# Reading a minibinder interface on the NLRP3 pyrin domain

A tryptophan, set in a helix among tyrosines and charged side chains, marks this site on the pyrin domain of bovine NACHT, LRR and PYD domains-containing protein 3 (NLRP3). An 85-residue minibinder meets it through its own third and fourth helices. Nothing here is measured in a lab: the structures are computed, and each outcome reflects how a prediction model rates the interface.

Target sequence: MRMVSVRCKLARYLEDLEDIDFKKFKMHLEDYPSQKGCTSIPRGQTEKADHVDLATLMIDFNGEEKAWAMAKWIFAAINRRDLYEKAKREEPE

Starting binder: SRATERALAGALDVLRRHGQDDLADDLERLRALIRAGRLTNRRLRQVGMAVFVVLEELARTSPEGAEIERVQDAFAEMNANLLNQ

Folding the sequences together gives this model.
């Protein structure tokens, strides 16, 4: 049985967002300066990304653990408390 | 608000105790902006995400992980409330 990758899990969570929430999610990523212990993703890349692309970018720039933490933060910030709580229960290892 | 002050104080305490002084200084500056009524959503997003991510890492690696997770949850709630004012 194949374990679900962090990228696949993250993409599935992002696919649960309606277009307006997905745009808000991207906005939270775009304003982030790289000097705070997380690496910002250039706007030219996030702007064009679909759900799978964005999950891949988040992991490529920050690694799986930080990408997951960043996603949880943004879910709470955009009032998707349900996704925040669900992601806490599904913490990747 | 009192809940905001408690959440900030909790996060600052954890950051300082775990050697995250630069980020704690950034969070103190954010607190000053909040108190002065000068907070911007951009500044909140920038500092807030970095704090949350570091708290996550500390919660995973510290014997005090359950306490740190509660601090982290309160911090996320504070941030969401501030963004939706």
């Amino acid at each position: 049985m194949r374990m679900v990758s962090v990228r696949c899990k993250l993409a599935r969570y992002l696919e649960d967002l309606e277009d307006i929430d997905f745009k808000k999610f991207k906005m939270h990523l775009e304003d982030y300066p790289s000097q705070k212990g997380c690496t910002s993703i250039p706007r030219g890349q996030t702007e064009k990304a679909d759900h799978v692309d964005l999950a891949t970018l988040m992991i490529d720039f920050n690694g799986e653990e930080k990408a997951w933490a960043m996603a949880k933060w943004i879910f709470a910030a955009i009032n998707r408390r349900d996704l925040y709580e669900k992601a806490k229960r599904e913490e990747p290892e | 608000s009192r809940a905001t002050e408690r959440a900030l104080a909790g996060a600052l305490d954890v950051l300082r105790r775990h050697g995250q002084d630069d980020l704690a200084d950034d969070l103190e500056r954010l607190r000053a902006l909040i108190r002065a009524g000068r907070l911007t959503n951009r500044r909140l997003r920038q500092v807030g995400m970095a704090v949350f991510v570091v708290l996550e890492e500390l919660a995973r690696t510290s014997p005090e992980g359950a306490e740190i997770e509660r601090v982290q949850d309160a911090f996320a709630e504070m941030n969401a409330n501030l963004l939706n004012q």

Every mutation is in the binder. Each mutant is built on the current lead, at first the starting binder, and compared with it.

## F52->I

Can isoleucine stand in for this phenylalanine in helix 3? The mutant is far less likely to bind, by the model. F52 rests against the target's A69, K72, W73 and Y84, whereas isoleucine keeps only W73, and the binder shifts on the surface. A short, branched side chain probably cannot span the patch.

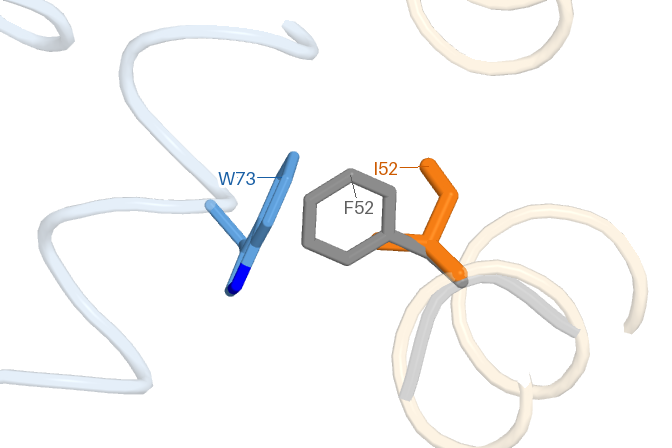
F52->I beside target W73, with the old binder laid onto the new pose, the old side chain gray, the new one orange and the target blue. Each close-up shows one of several predicted models, with close polar atoms joined by dashes; the discussion ignores those that don't recur across predictions.

## F52->D

What happens with aspartate at the same position? Predicted binding is greatly reduced. The model cannot place the binder with confidence, so there are no new contacts to read. A small, charged group is plausibly a poor cover for the largely nonpolar surface under the ring.

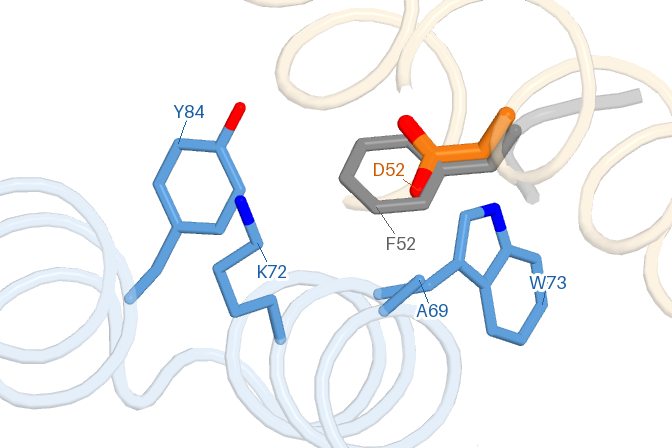
F52->D with target A69, K72, W73 and Y84.

## F52->M

How does the long, flexible methionine fare here? It too sharply reduces predicted binding. Of the ring's target partners only W73 remains, and helix 4 loses packing against target W73 and Y84. Hydrophobic character alone seems insufficient.

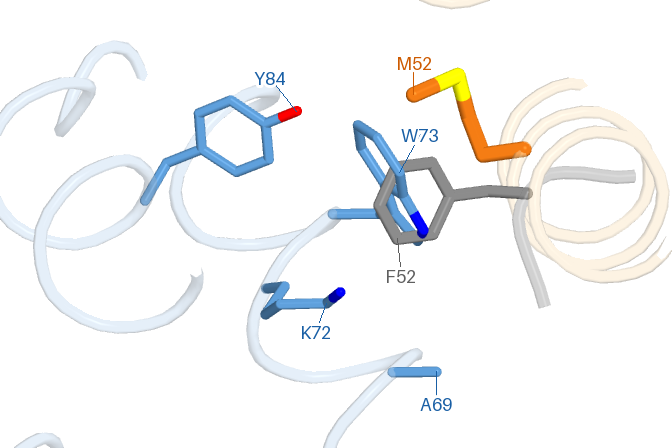
F52->M near target A69, K72, W73 and Y84.

## R42->K

Does it matter which positive residue sits early in helix 3? Predicted binding is essentially unchanged, and the current lead stays. Arginine and lysine both merely graze target D31, so the swap has little to disturb.

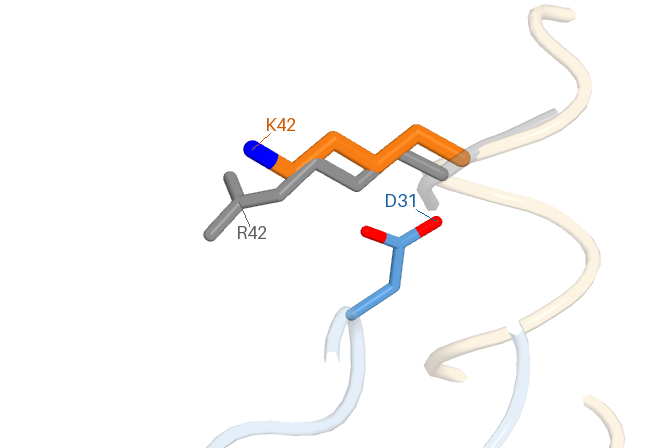
R42->K beside target D31.

## R60->L

What if leucine replaces the arginine at the other end of that helix? By the model, the mutant is about as likely to bind. R60 forms salt bridges with target E65 and E91, while leucine finds no lasting partner. Those bridges may be worth little because water competes for the charges.

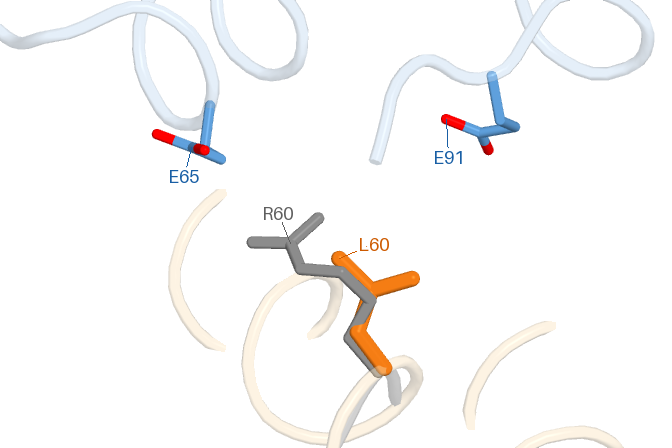
R60->L with target E65 and E91.

## D73->A

What does trimming this helix 4 aspartate to alanine do? It makes the design much less likely to bind, by the model. Binder D73 hydrogen-bonds to target Y84 and forms a salt bridge with target K88. Alanine can do neither and hardly reaches them, which suggests that these polar contacts matter a great deal.

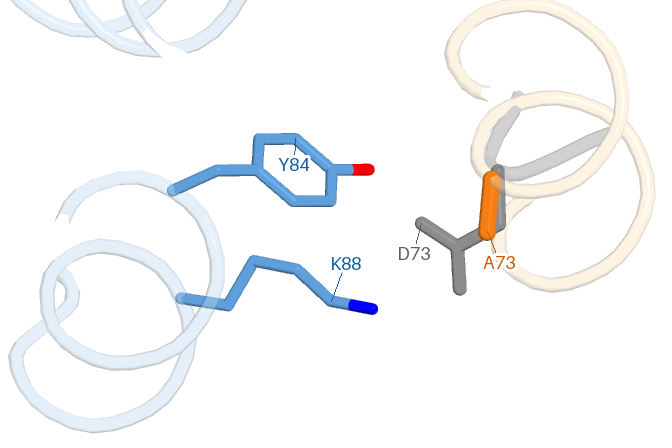
D73->A facing target Y84 and K88.

## F52->Y

Is there room for a hydroxyl on the ring at position 52? Predicted binding holds steady. Tyrosine keeps the packing against target A69, K72, W73 and Y84 and adds a hydrogen bond to Y84. The aromatic ring appears to be what counts, and with no clear gain the current lead retains F52.

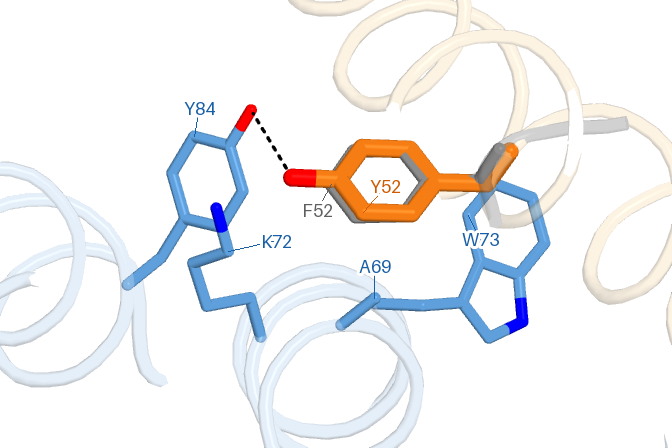
F52->Y among target A69, K72, W73 and Y84.

## D26->E

Does lengthening an acidic side chain in helix 2 have an effect? There is no appreciable change in predicted binding. Neither residue touches the target consistently in this comparison, and the charge is the same.

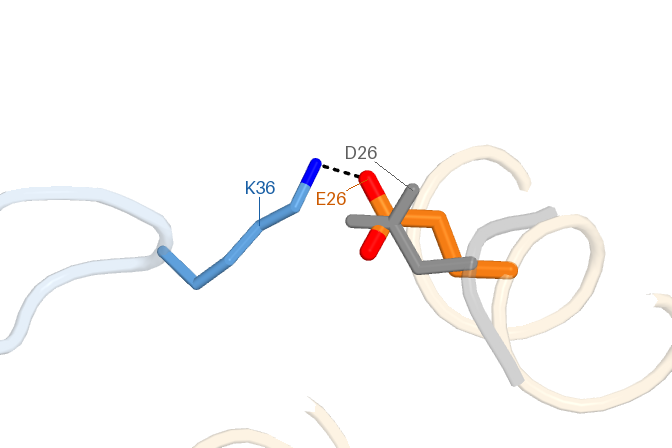
D26->E with target K36.

## E57->K

What about reversing a charge in helix 3? This leaves predicted binding about where it was. E57 only brushes target K66, and lysine has no stable contact. A salt bridge appears between binder R42 and target D31, without a net benefit.

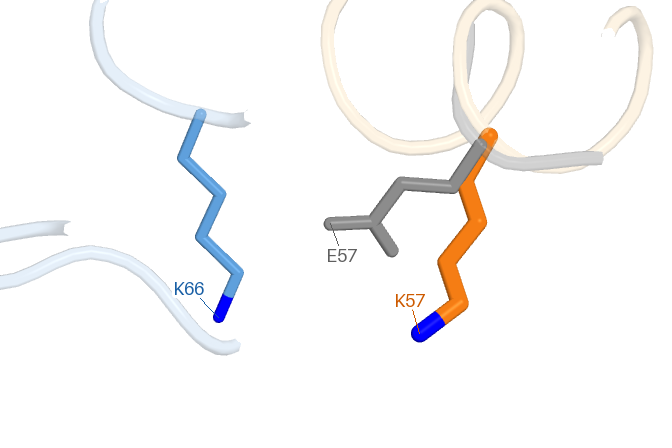
E57->K near target K66.

## E56->I

Can a nonpolar residue take over from the neighboring glutamate? The mutant is roughly as likely to bind as the current lead, by the model. Isoleucine still lies against target A69, but gives up both the salt bridge to target K72 and the close approach to the like-charged target E91. The lost attraction and the relieved repulsion may cancel.

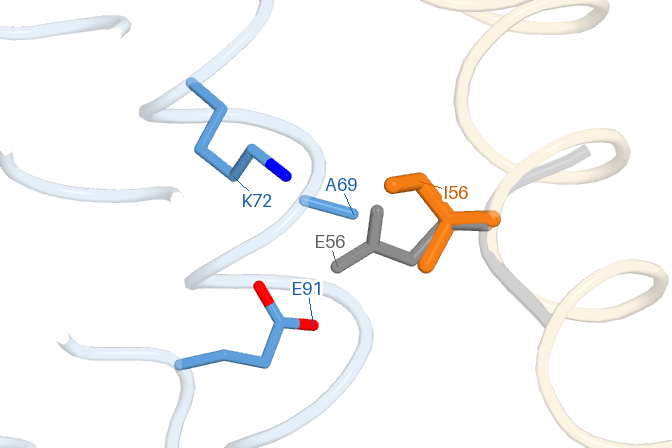
E56->I with target A69, K72 and E91.

## N84->S

How does serine compare with asparagine at the end of helix 4? Predicted binding is much the same. The hydrogen bond from binder N84 to N79, in a target loop, disappears and nothing replaces it, so it looks dispensable.

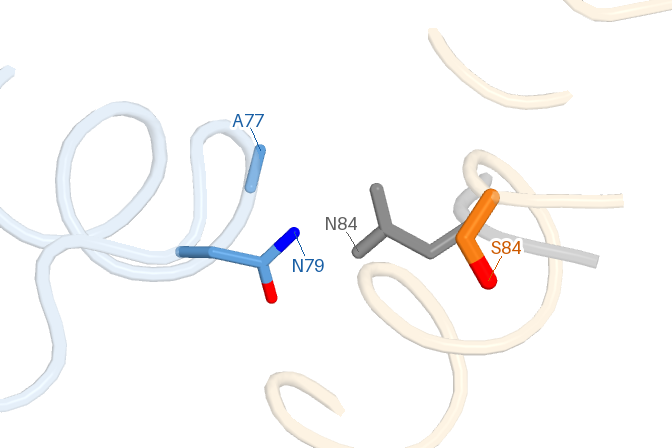
N84->S near target A77 and N79.

## V53->Y

What does another aromatic ring next to binder F52 bring? Predicted binding is reduced. Valine touches C38 in a target loop, while tyrosine lies against target K66 and A69, and binder E56 loses its own contact with A69. The large ring may crowd this part of the interface.

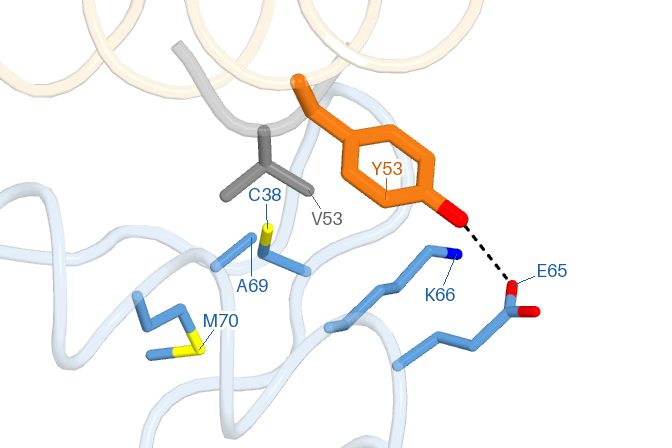
V53->Y among target C38, E65, K66, A69 and M70.

## D73->I

Could a hydrophobic side chain larger than alanine serve at binder position 73? The model finds this mutant far less likely to bind. Isoleucine only skims target Y84 and K88, without aspartate's hydrogen bond or salt bridge, and binder A76 also loses its packing on Y84. Together with the alanine result, this points to a need for the carboxylate.

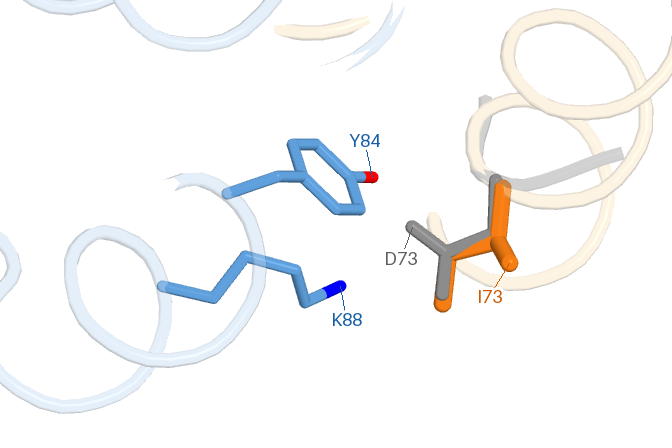
D73->I facing target Y84 and K88.

## F52->V

How does the compact valine do at position 52? Predicted binding is steeply reduced. Like isoleucine and methionine, valine reaches target W73 but misses A69, K72 and Y84, again suggesting that it takes a broad ring to cover them all.

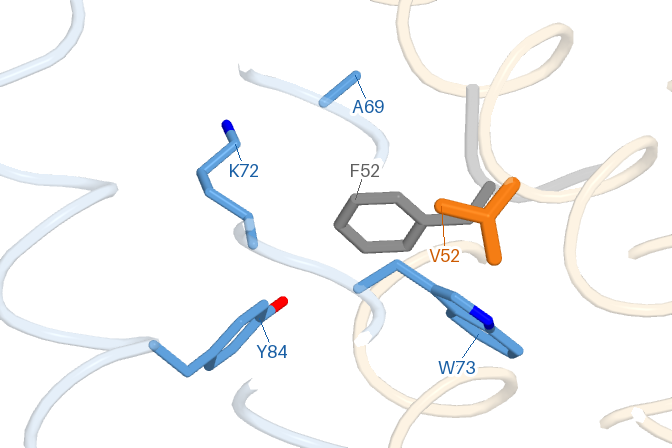
F52->V with target A69, K72, W73 and Y84.

## E56->D

What if position 56 keeps its charge on a shorter side chain? Predicted binding is improved, and this mutant becomes the current lead. Aspartate, like glutamate, touches target A69, pairs with K72 and sits near E91, so the contacts do not explain the gain.

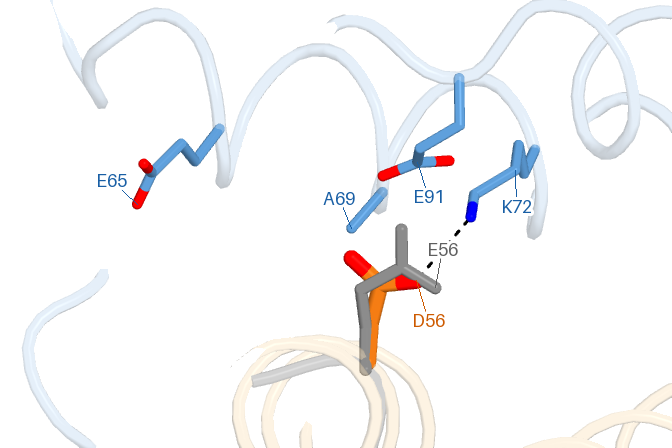
E56->D near target E65, A69, K72 and E91.

## R45->T

With D56 in place, what comes of trading a helix 3 arginine for threonine? The design is more likely to bind, by the model, so the current lead now carries both mutations. R45 leans on target H28 and forms a salt bridge with D31. Threonine gives up that bridge but nestles against target H28, D31 and W73.

Target W73 also gains a hydrogen bond from binder N79 and packing from binder L83, though it parts from binder F75. The smaller residue may let the helices settle more snugly around the tryptophan.

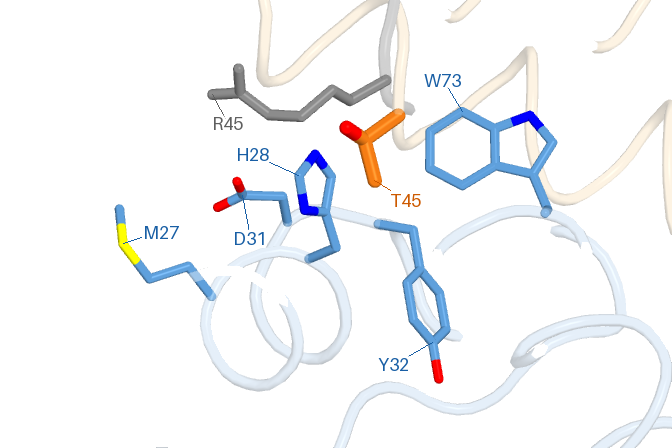
R45->T among target M27, H28, D31, Y32 and W73.

## V53->L

Does a slightly larger aliphatic residue change things at position 53? Predicted binding stays level, and valine is retained. In the current lead it touches target C38, K66, A69 and M70. Leucine keeps A69 and M70 and exchanges the others for target Y32, apparently an even trade.

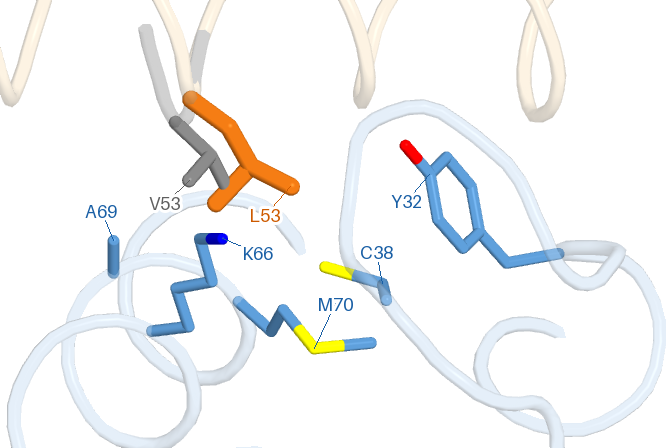
V53->L with target Y32, C38, K66, A69 and M70.

## L83->M

And methionine for leucine near the end of helix 4? By the model, binding is about equally likely, so L83 stays. The side chain remains on target W73 while swapping target A77 for H28, and binder N79 loses its hydrogen bond to W73. Either nonpolar residue seems to suit this spot.

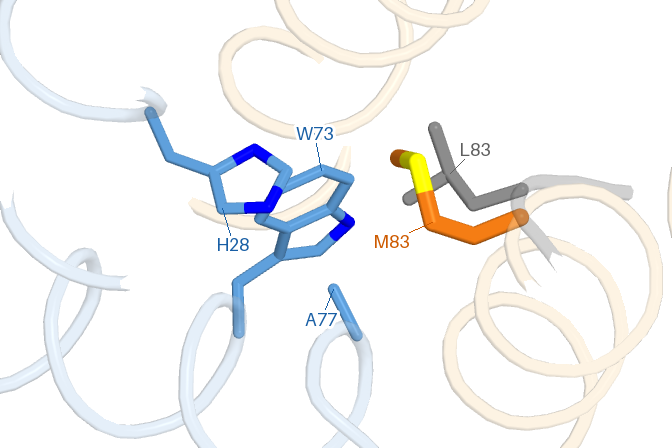
L83->M beside target H28, W73 and A77.

## The design with R45->T/E56->D

The best design overall carries R45->T/E56->D and is far more likely to bind than the start, by the model, with a confidently predicted interface.

Final binder: SRATERALAGALDVLRRHGQDDLADDLERLRALIRAGRLTNRRLTQVGMAVFVVLDELARTSPEGAEIERVQDAFAEMNANLLNQ

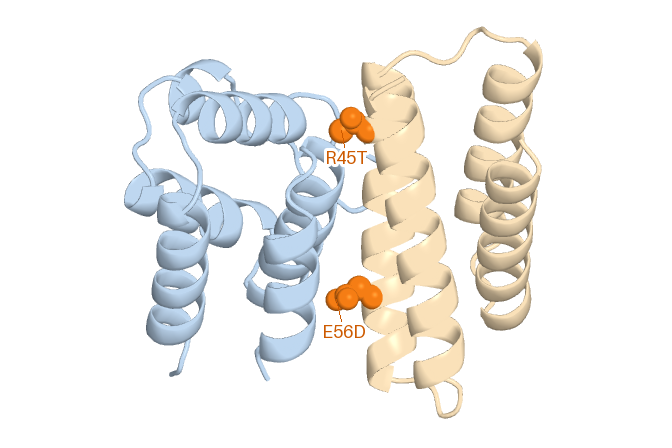
The whole final complex, with the target pale blue, the binder pale orange and the side chains from R45->T/E56->D as orange spheres.

## What this target wants

The predictions favor, above all, an aromatic ring at binder position 52, phenylalanine or tyrosine, spanning target A69, K72, W73 and Y84, and an aspartate at binder position 73 that engages target Y84 and K88. Around these anchors they prefer threonine to arginine at 45, aspartate to glutamate at 56, and a modest aliphatic residue at 53. Binder M49 lies against target H28, Y32, M70, W73 and I74 and looks central, though no mutant tests it.

Binder positions 26, 42, 57, 60, 83 and 84 tolerate the substitutions tried, even some that remove a salt bridge or hydrogen bond. The changes to avoid, by the model, are an aliphatic or acidic residue at 52, a nonpolar one at 73 and a bulky tyrosine at 53.